Client: What kind of surface does this 94-residue minibinder cover? The target is a Mor transcription activator family protein from Ectothiorhodospiraceae, or possibly one domain of it.

Target sequence: MMAQRSSSMACALADHIGHTATVRLLRAYGGRRLYIPVTIAPDHPIAAAIGYRACEPLAQRWGGKRLDIPADQTAILNMRNRLIVDQYLGGEPVRSLARRYGLSPRMIRKVLDAVGARGGGA

Starting binder: MTVREFFKKFQNGEISHDEMADLLFELSDEADDAGSLELVFLLSDLIIAVAGQEEELQLFKKGSKKWIEVKKFMDRVIKEAFEKFMEAYEKANQ

The predicted pose of the binder on its target:
Amino acid sequence: MMAQRSSSMACALADHIGHTATVRLLRAYGGRRLYIPVTIAPDHPIAAAIGYRACEPLAQRWGGKRLDIPADQTAILNMRNRLIVDQYLGGEPVRSLARRYGLSPRMIRKVLDAVGARGGGA
Amino acid sequence: MTVREFFKKFQNGEISHDEMADLLFELSDEADDAGSLELVFLLSDLIIAVAGQEEELQLFKKGSKKWIEVKKFMDRVIKEAFEKFMEAYEKANQ
């Protein structure tokens, strides 16, 4: 059986606005249709939800469009864990991942261990 | 020192973003051990906000108009995330 498809809307969002902003967007607007302004002001509800830094890439990719925001929590967790694993294998330190994803170093190590990415030879 | 006292020191610049994150990591491990998914979730938001402020501010010259605007915004984001966490944390420990 194949793993869950990585082409979901959650993954597309993460590719453009990053993990943190994607999780916040899904939490704030999950299961709803969201209009993305071409320019997002700092006081716009979207900026409040995802952080002002993420608004430019969101608008650059989807400005002027309506997005159906995913409600699927399993897809969010799978996206997060895939990003953690990929970035660790790309050389990111556990502590950097901990800060980026808002998990303790111990929790990051649990994610990595669940898929054998850390290996026992450290 | 209480969690609120630690956060006040962070707000005053007396402890660093790294030191604040370390406390939050400890609390996250405690919440995880206790099976409190709500507290782990709220702590994740807070950790991301604290670390995010440090990263965002690096993009601007310290003291510039943009730096000051981002700092004020992120101070508020961090405070709101902290209060949401503390409300749940204090209720769970009553």
């Amino acid at each position: 059986m194949m793993a869950q498809r990585s082409s979901s809307m959650a993954c597309a969002l993460a590719d453009h606005i990053g993990h943190t902003a994607t999780v916040r967007l899904l939490r704030a607007y999950g299961g709803r249709r969201l209009y993305i302004p071409v320019t997002i002001a700092p006081d716009h509800p979207i900026a409040a939800a995802i952080g002002y830094r993420a608004c430019e890439p969101l608008a650059q990719r989807w400005g002027g469009k309506r997005l159906d925001i995913p409600a699927d929590q399993t897809a969010i967790l799978n996206m997060r864990n895939r990003l953690i694993v990929d970035q660790y294998l790309g050389g990111e330190p556990v502590r950097s991942l901990a800060r980026r994803y808002g998990l303790s170093p111990r929790m990051i190590r649990k994610v990595l261990d669940a898929v054998g990415a850390r290996g026992g030879g450290a | 020192m209480t969690v609120r006292e630690f956060f006040k020191k962070f707000q005053n610049g007396e402890i660093s973003h790294d030191e604040m994150a370390d406390l939050l990591f400890e609390l996250s491990d405690e919440a995880d051990d206790a099976g409190s998914l709500e507290l782990v979730f709220l702590l994740s938001d807070l950790i991301i906000a604290v670390a995010g402020q440090e990263e965002e501010l690096q993009l601007f010259k310290k003291g510039s108009k943009k730096w000051i605007e981002v700092k004020k915004f992120m101070d508020r984001v961090i405070k709101e995330a902290f209060e949401k966490f503390m409300e749940a944390y204090e209720k769970a420990n009553q």

Consultant: A largely helical surface rich in positive charge. Acidic side chains on the binder's second and third helices pair with target Arg27, Arg53, Arg95, Arg99, Arg106 and Lys110. Among them, binder Phe25, Ile47 and Ile48 rest against the target stretch from Ala98 to Pro105. All structures and changes in binding here are computed, not measured. Each candidate is compared with the baseline, the best design so far.

Client: Would you expect Asp32Tyr, in the binder's second helix, to help it engage the target?

Consultant: No, it should hinder engagement. Asp32 forms salt bridges with target Arg106 and Lys110 and touches Met107. Tyrosine lies against Met107 and Lys110 but makes neither bridge, and binder Asp18 loses its bridge to Arg95. The bulky ring may sit poorly here.

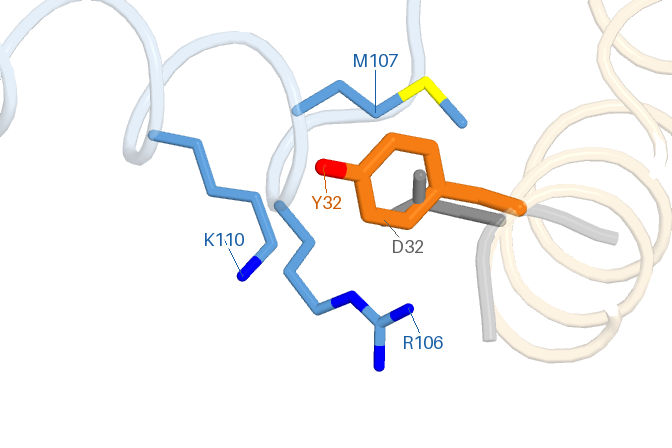
Asp32Tyr beside target Arg106, Met107 and Lys110, with the old side chain gray, the new one orange and target residues blue. Each close-up shows one of several predicted models, with close polar atoms joined by dashes; the description keeps to bonds found in a majority of the models.

Client: Does His17Tyr disrupt the predicted association?

Consultant: No, association looks unaffected. His17, in the second helix, only grazes target Arg99, and tyrosine finds no lasting contact, so there seems little to lose.

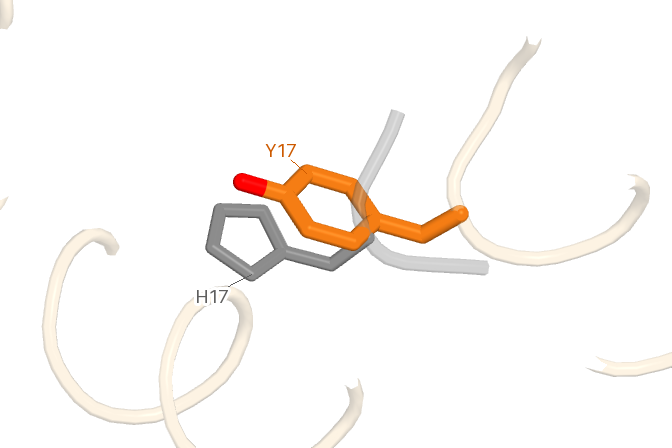
His17Tyr, with no target residue close enough to be drawn.

Client: Does Glu56Asp, in the third helix, strengthen binding?

Consultant: Yes, it is predicted to. Glutamate forms a salt bridge with target Arg53. The shorter aspartate instead rests on Tyr52 and hydrogen-bonds to its backbone. Binder Leu59 now meets Arg53, Phe60 meets Tyr52, and Asp18 gains a backbone hydrogen bond with Arg95, although Ser44 packs less against Gly102. The shorter reach probably lets this end of the helix settle closer. This becomes the baseline.

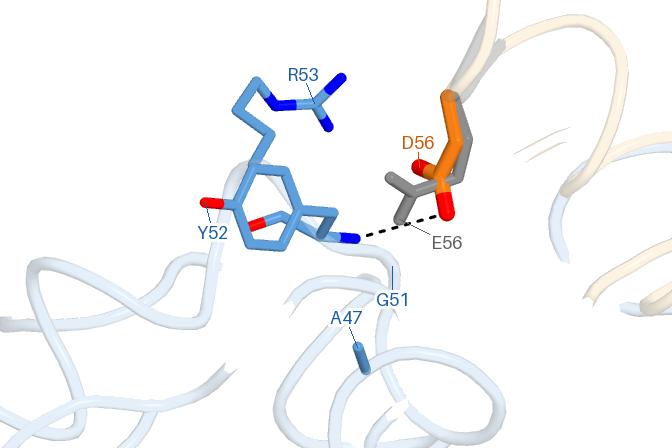
Glu56Asp near target Ala47, Gly51, Tyr52 and Arg53, with the old binder laid onto the new pose.

Client: Would the binder bind better or worse after Ile47Leu + Val70Ile?

Consultant: Neither, it should be similar. Leu47, in the third helix, keeps the contact with target Gly102 and adds Leu103. Ile70, in the fourth, sits on Pro42 as valine does. Binder Phe25 loses touch with Arg99. These conservative swaps bring no net gain, so the baseline stays.

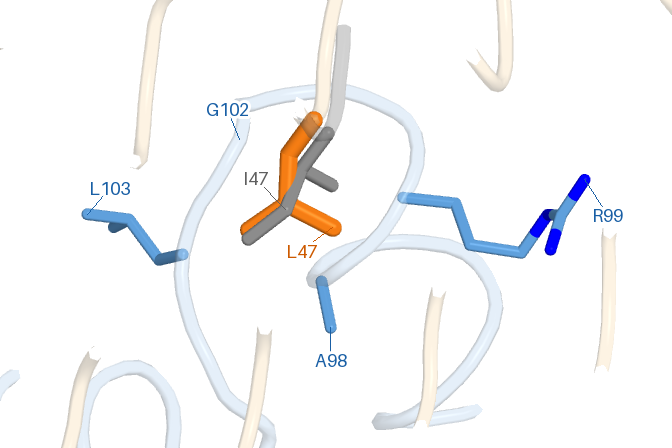
Ile47Leu beside target Ala98, Arg99, Gly102 and Leu103.

Client: Should Phe73Ile help engagement?

Consultant: No, it should hinder it severely. From the fourth helix, Phe73 lies against target Asp43 and Ala48, whereas isoleucine contacts Pro42 instead. A shorter, branched side chain probably cannot cover the surface that the flat ring does.

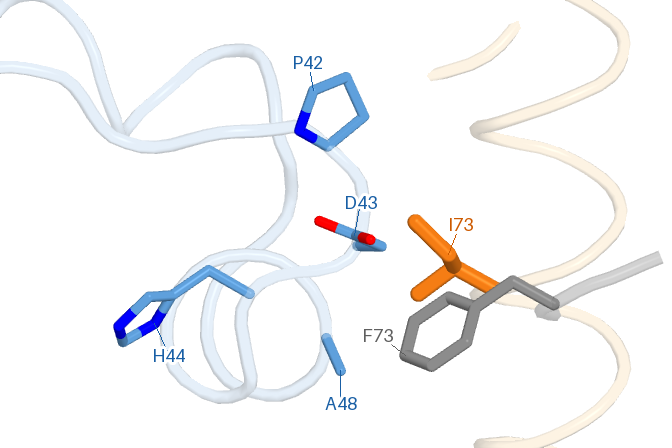
Phe73Ile near target Pro42, Asp43, His44 and Ala48.

Client: Does Phe25Ile + Asp29Lys disrupt association?

Consultant: Yes, the predicted disruption is large, and the binder can no longer be placed reliably. In the baseline's second helix, Phe25 spreads over target Ala98, Arg99, Leu103, Ser104 and Pro105. Asp29 hydrogen-bonds to Ser104 and holds Arg106 through a salt bridge and a backbone hydrogen bond. Losing the ring could hurt, as could putting a positive charge beside an arginine, but their effects cannot be separated.

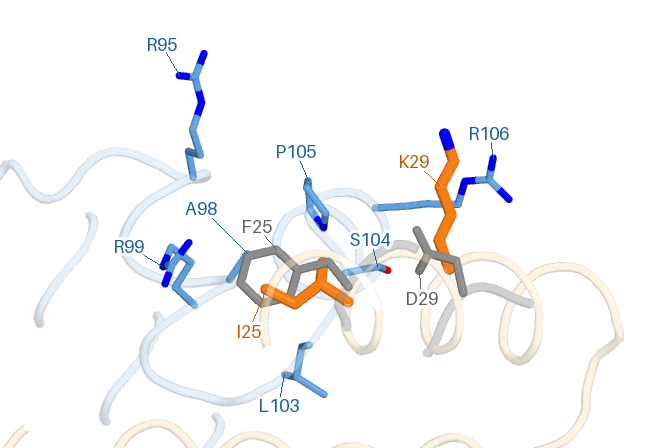
Phe25Ile + Asp29Lys near target Arg95, Ala98, Arg99 and Leu103 through Arg106.

Client: Does Ala21Leu strengthen binding?

Consultant: Yes, in the prediction it does. Alanine makes no stable contact from this spot in the second helix, while leucine reaches target Arg99, plausibly along the hydrocarbon part of its side chain. Binder Ser44 regains its packing on Gly102, though Phe25 gives up Arg99 and Val40 gives up Met107. Leu21 joins the baseline.

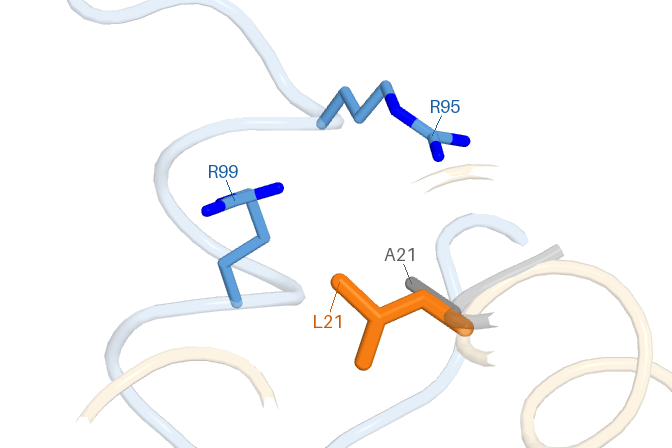
Ala21Leu beside target Arg95 and Arg99.

Client: Would binding be better or worse after Val70His?

Consultant: Better, by the prediction. Histidine keeps valine's contact with target Pro42 and adds a hydrogen bond to its backbone. A ring that can both pack and donate a hydrogen bond seems to suit this target loop. His70 is carried forward.

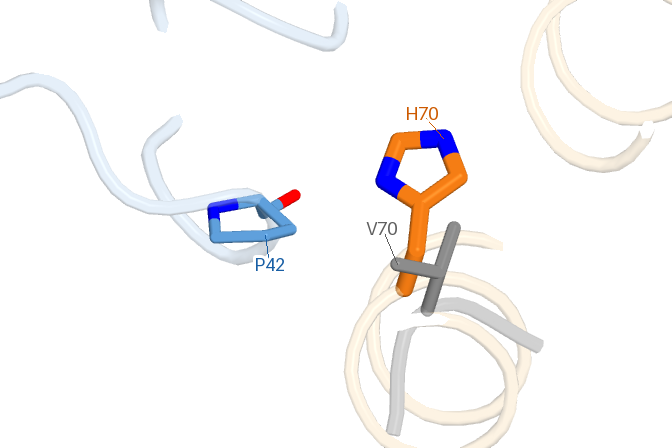
Val70His beside target Pro42.

Client: Would you expect Asp56Ser to help the binder engage?

Consultant: No, it should hinder engagement. Asp56 nestles against target Gly51 and Tyr52 and bonds to the Tyr52 backbone, while serine holds no lasting contact. Binder Lys66 also leaves Pro42, and Phe73 leaves Pro45. Serine may be too short, and it lacks the charge.

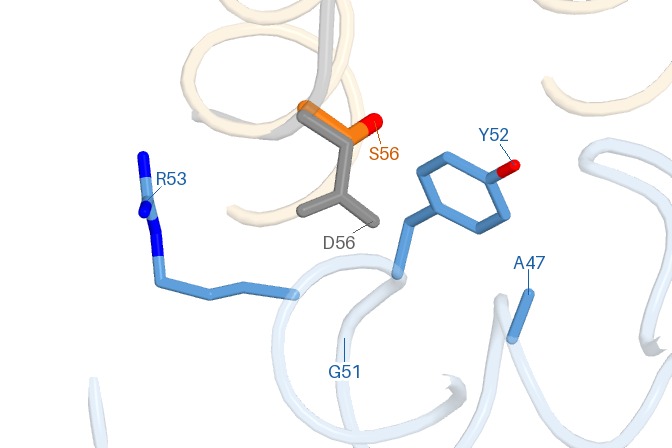
Asp56Ser near target Ala47, Gly51, Tyr52 and Arg53.

Client: Does Asp33Asn, in the second helix, disrupt association?

Consultant: No, predicted association is about the same. The salt bridge to target Arg106 fades to a glancing contact, and binder Asp29 loses its backbone hydrogen bond with that residue. Asp29 and Asp32 still supply negative charge nearby, which may be enough. The baseline keeps Asp33.

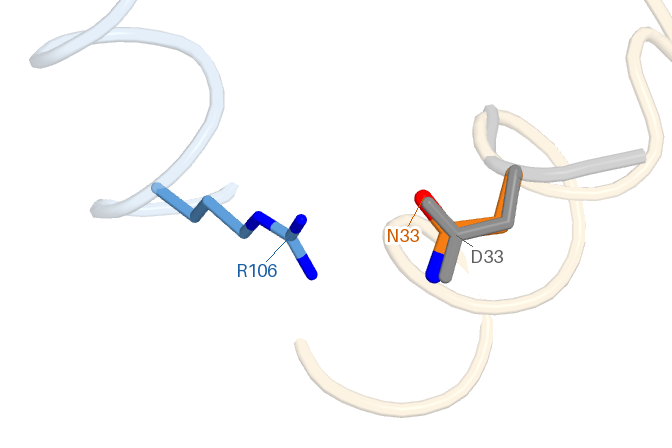
Asp33Asn beside target Arg106.

Client: Does Asp56Tyr strengthen binding?

Consultant: No, predicted binding gets much weaker. Tyrosine only brushes target Tyr52, and the backbone hydrogen bond disappears. Binder Phe60 comes off Tyr52 and Lys66 off Pro42, suggesting that the large ring unsettles the surrounding fit.

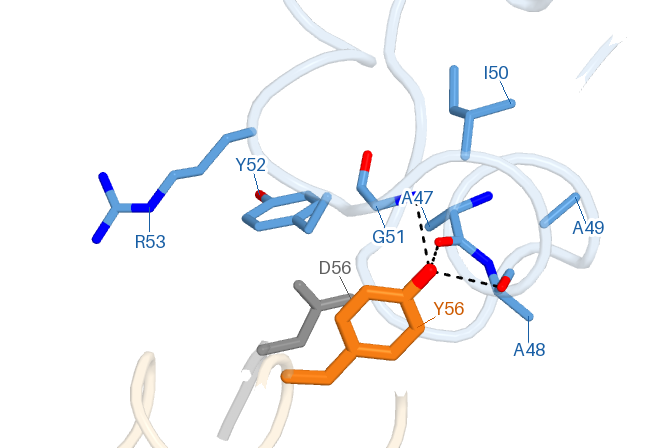
Asp56Tyr beside the target stretch from Ala47 to Arg53.

Client: Would the binder bind better or worse after Ile48Val?

Consultant: Worse, the model suggests. Ile48, in the third helix, presses against target Tyr101 and Gly102. Valine, one carbon smaller, just skims these and their neighbors, so the extra reach seems to matter. The contacts of binder Lys66 with Pro42 and Phe73 with Pro45 also go.

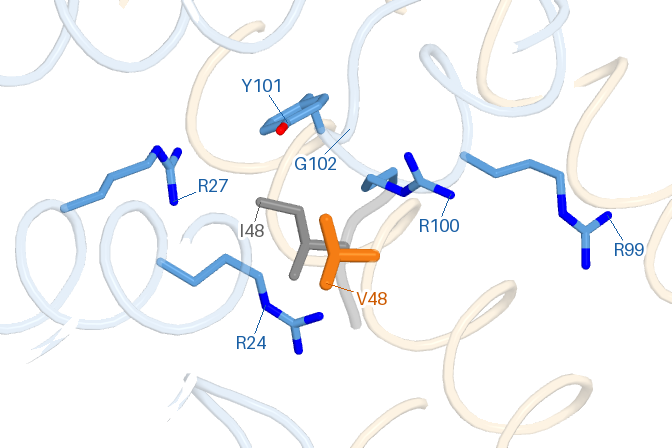
Ile48Val near target Arg24, Arg27 and Arg99 through Gly102.

Client: Would you expect Glu69Leu to help engagement?

Consultant: No, predicted engagement seems unaffected. Glu69, in the fourth helix, hardly reaches target Asp43, and the same goes for leucine. Removing a negative charge near another might sound useful, but it brings no evident benefit here.

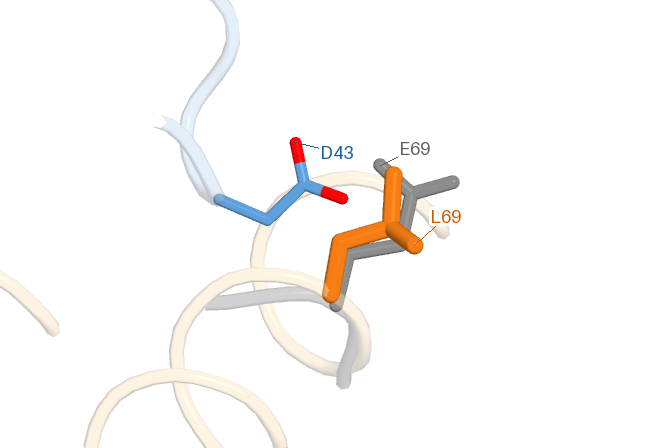
Glu69Leu beside target Asp43.

Client: Does Asp56Gln disrupt association?

Consultant: Yes, severely, according to the prediction. Glutamine loses the backbone hydrogen bond and only grazes target Gly51 and Tyr52. Binder Leu59 loses Tyr52, while Phe60 and Lys66 lose Pro42. With glutamate, serine and tyrosine also trailing aspartate, the site appears to need both its short length and its carboxylate.

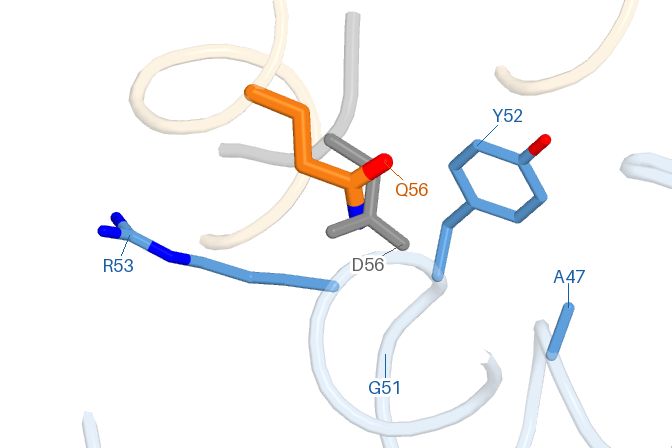
Asp56Gln near target Ala47, Gly51, Tyr52 and Arg53.

Client: Does Ala51Glu, in the third helix, strengthen binding?

Consultant: No, computed binding stays about the same. Glutamate keeps alanine's contact with target Arg99 and adds a salt bridge, while binder Ile48 and Glu55 pick up Arg24. However, Lys66 loses Pro42 and Phe73 loses Pro45, so gains and losses may cancel. Ala51 stays.

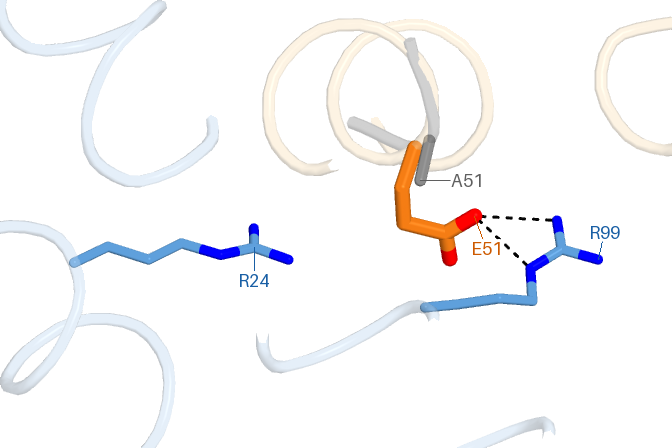
Ala51Glu near target Arg24 and Arg99.

Client: Would binding be better or worse after Asp32Ser?

Consultant: Neither, it should be similar. Serine gives up the bridges to target Arg106 and Lys110, keeping only faint contact with Arg106 and Met107. Binder Val40 regains Met107 and Ser44 hydrogen-bonds to Arg27, perhaps compensating. Lost charge alone therefore seems unlikely to explain the setback with tyrosine. The baseline is unchanged.

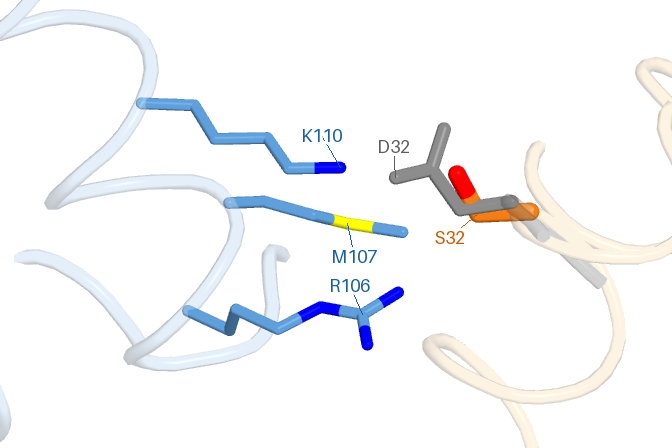
Asp32Ser beside target Arg106, Met107 and Lys110.

Client: Would you expect Ser28Ala + Glu69Ile to help engagement?

Consultant: Yes, it should help. Position 28, in the second helix, only skims target Ser104 and Met107 either way, though alanine generally favors a helix. Ile69 settles against Asp43, which glutamate and leucine hardly reach, and binder Ser44 gains a hydrogen bond to Arg27. Neither replacement is tested alone, so the credit belongs to the pair, and both enter the baseline.

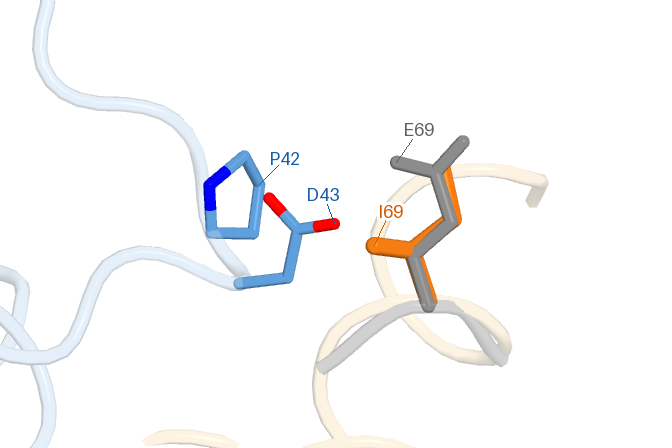
Glu69Ile beside target Pro42 and Asp43.

Client: Does Asp22Tyr disrupt association?

Consultant: No, association is predicted to be unaffected. Asp22, in the second helix, bridges to target Arg95, and tyrosine makes no steady contact. Binder Asp18 also pairs with Arg95, which may soften the loss. The baseline keeps Asp22.

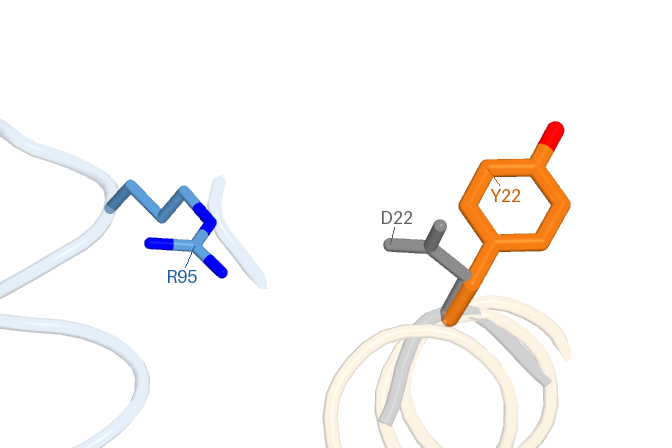
Asp22Tyr beside target Arg95.

Client: Does Leu21Met + Asp32Met strengthen binding?

Consultant: No, predicted binding is about level. Met21 lies on target Arg99 as leucine does. Met32 keeps the Met107 contact but drops both salt bridges, and binder Phe25 gains contact with Arg95. Flexible methionines appear tolerated as a pair, but are not adopted.

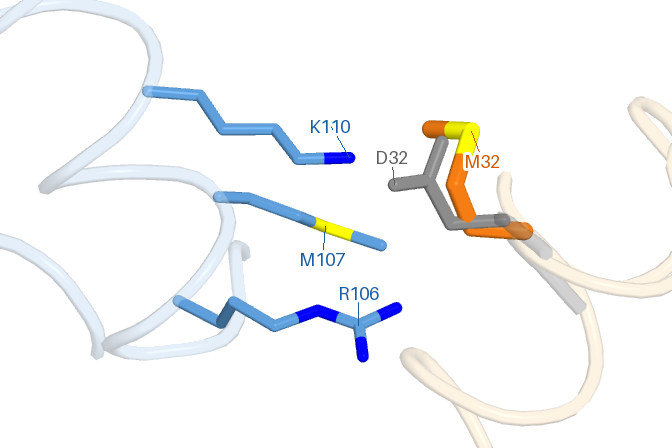
Asp32Met beside target Arg106, Met107 and Lys110.

Client: Which design comes out best overall?

Consultant: The one carrying Ala21Leu + Ser28Ala + Glu56Asp + Glu69Ile + Val70His. It is predicted to bind far better than the starting design, with a confidently modelled interface.

Final binder: MTVREFFKKFQNGEISHDEMLDLLFELADEADDAGSLELVFLLSDLIIAVAGQEEDLQLFKKGSKKWIIHKKFMDRVIKEAFEKFMEAYEKANQ

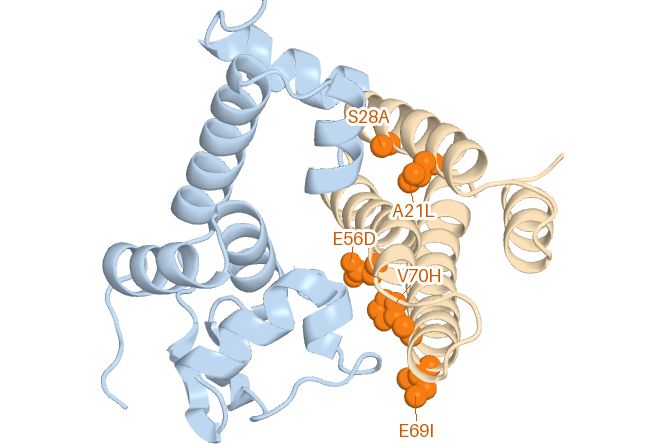
The whole final complex, with the target pale blue, the binder pale orange and side chains that differ from the start as orange spheres.

Client: So what does this target want from a binder?

Consultant: The predictions favor close packing and hydrogen bonds to the target's backbone, set among acidic side chains. The clearest preferences are aspartate at binder position 56, against target Gly51 and Tyr52, and phenylalanine at 73, against Asp43 and Ala48. They also favor histidine at 70 for the Pro42 backbone, isoleucine at 48 for Tyr101 and Gly102, and a hydrophobic side chain such as leucine at 21 for Arg99. Ala28 with Ile69 is favored as a pair, as is keeping Phe25 with Asp29 on the stretch from Ala98 to Arg106.

They argue against serine, glutamate, glutamine or tyrosine at 56, smaller branched side chains at 48 or 73, and tyrosine at 32. Individual salt bridges seem more negotiable: those from binder positions 22, 32 and 33 can each go with little predicted cost, and adding one at 51 brings no net gain.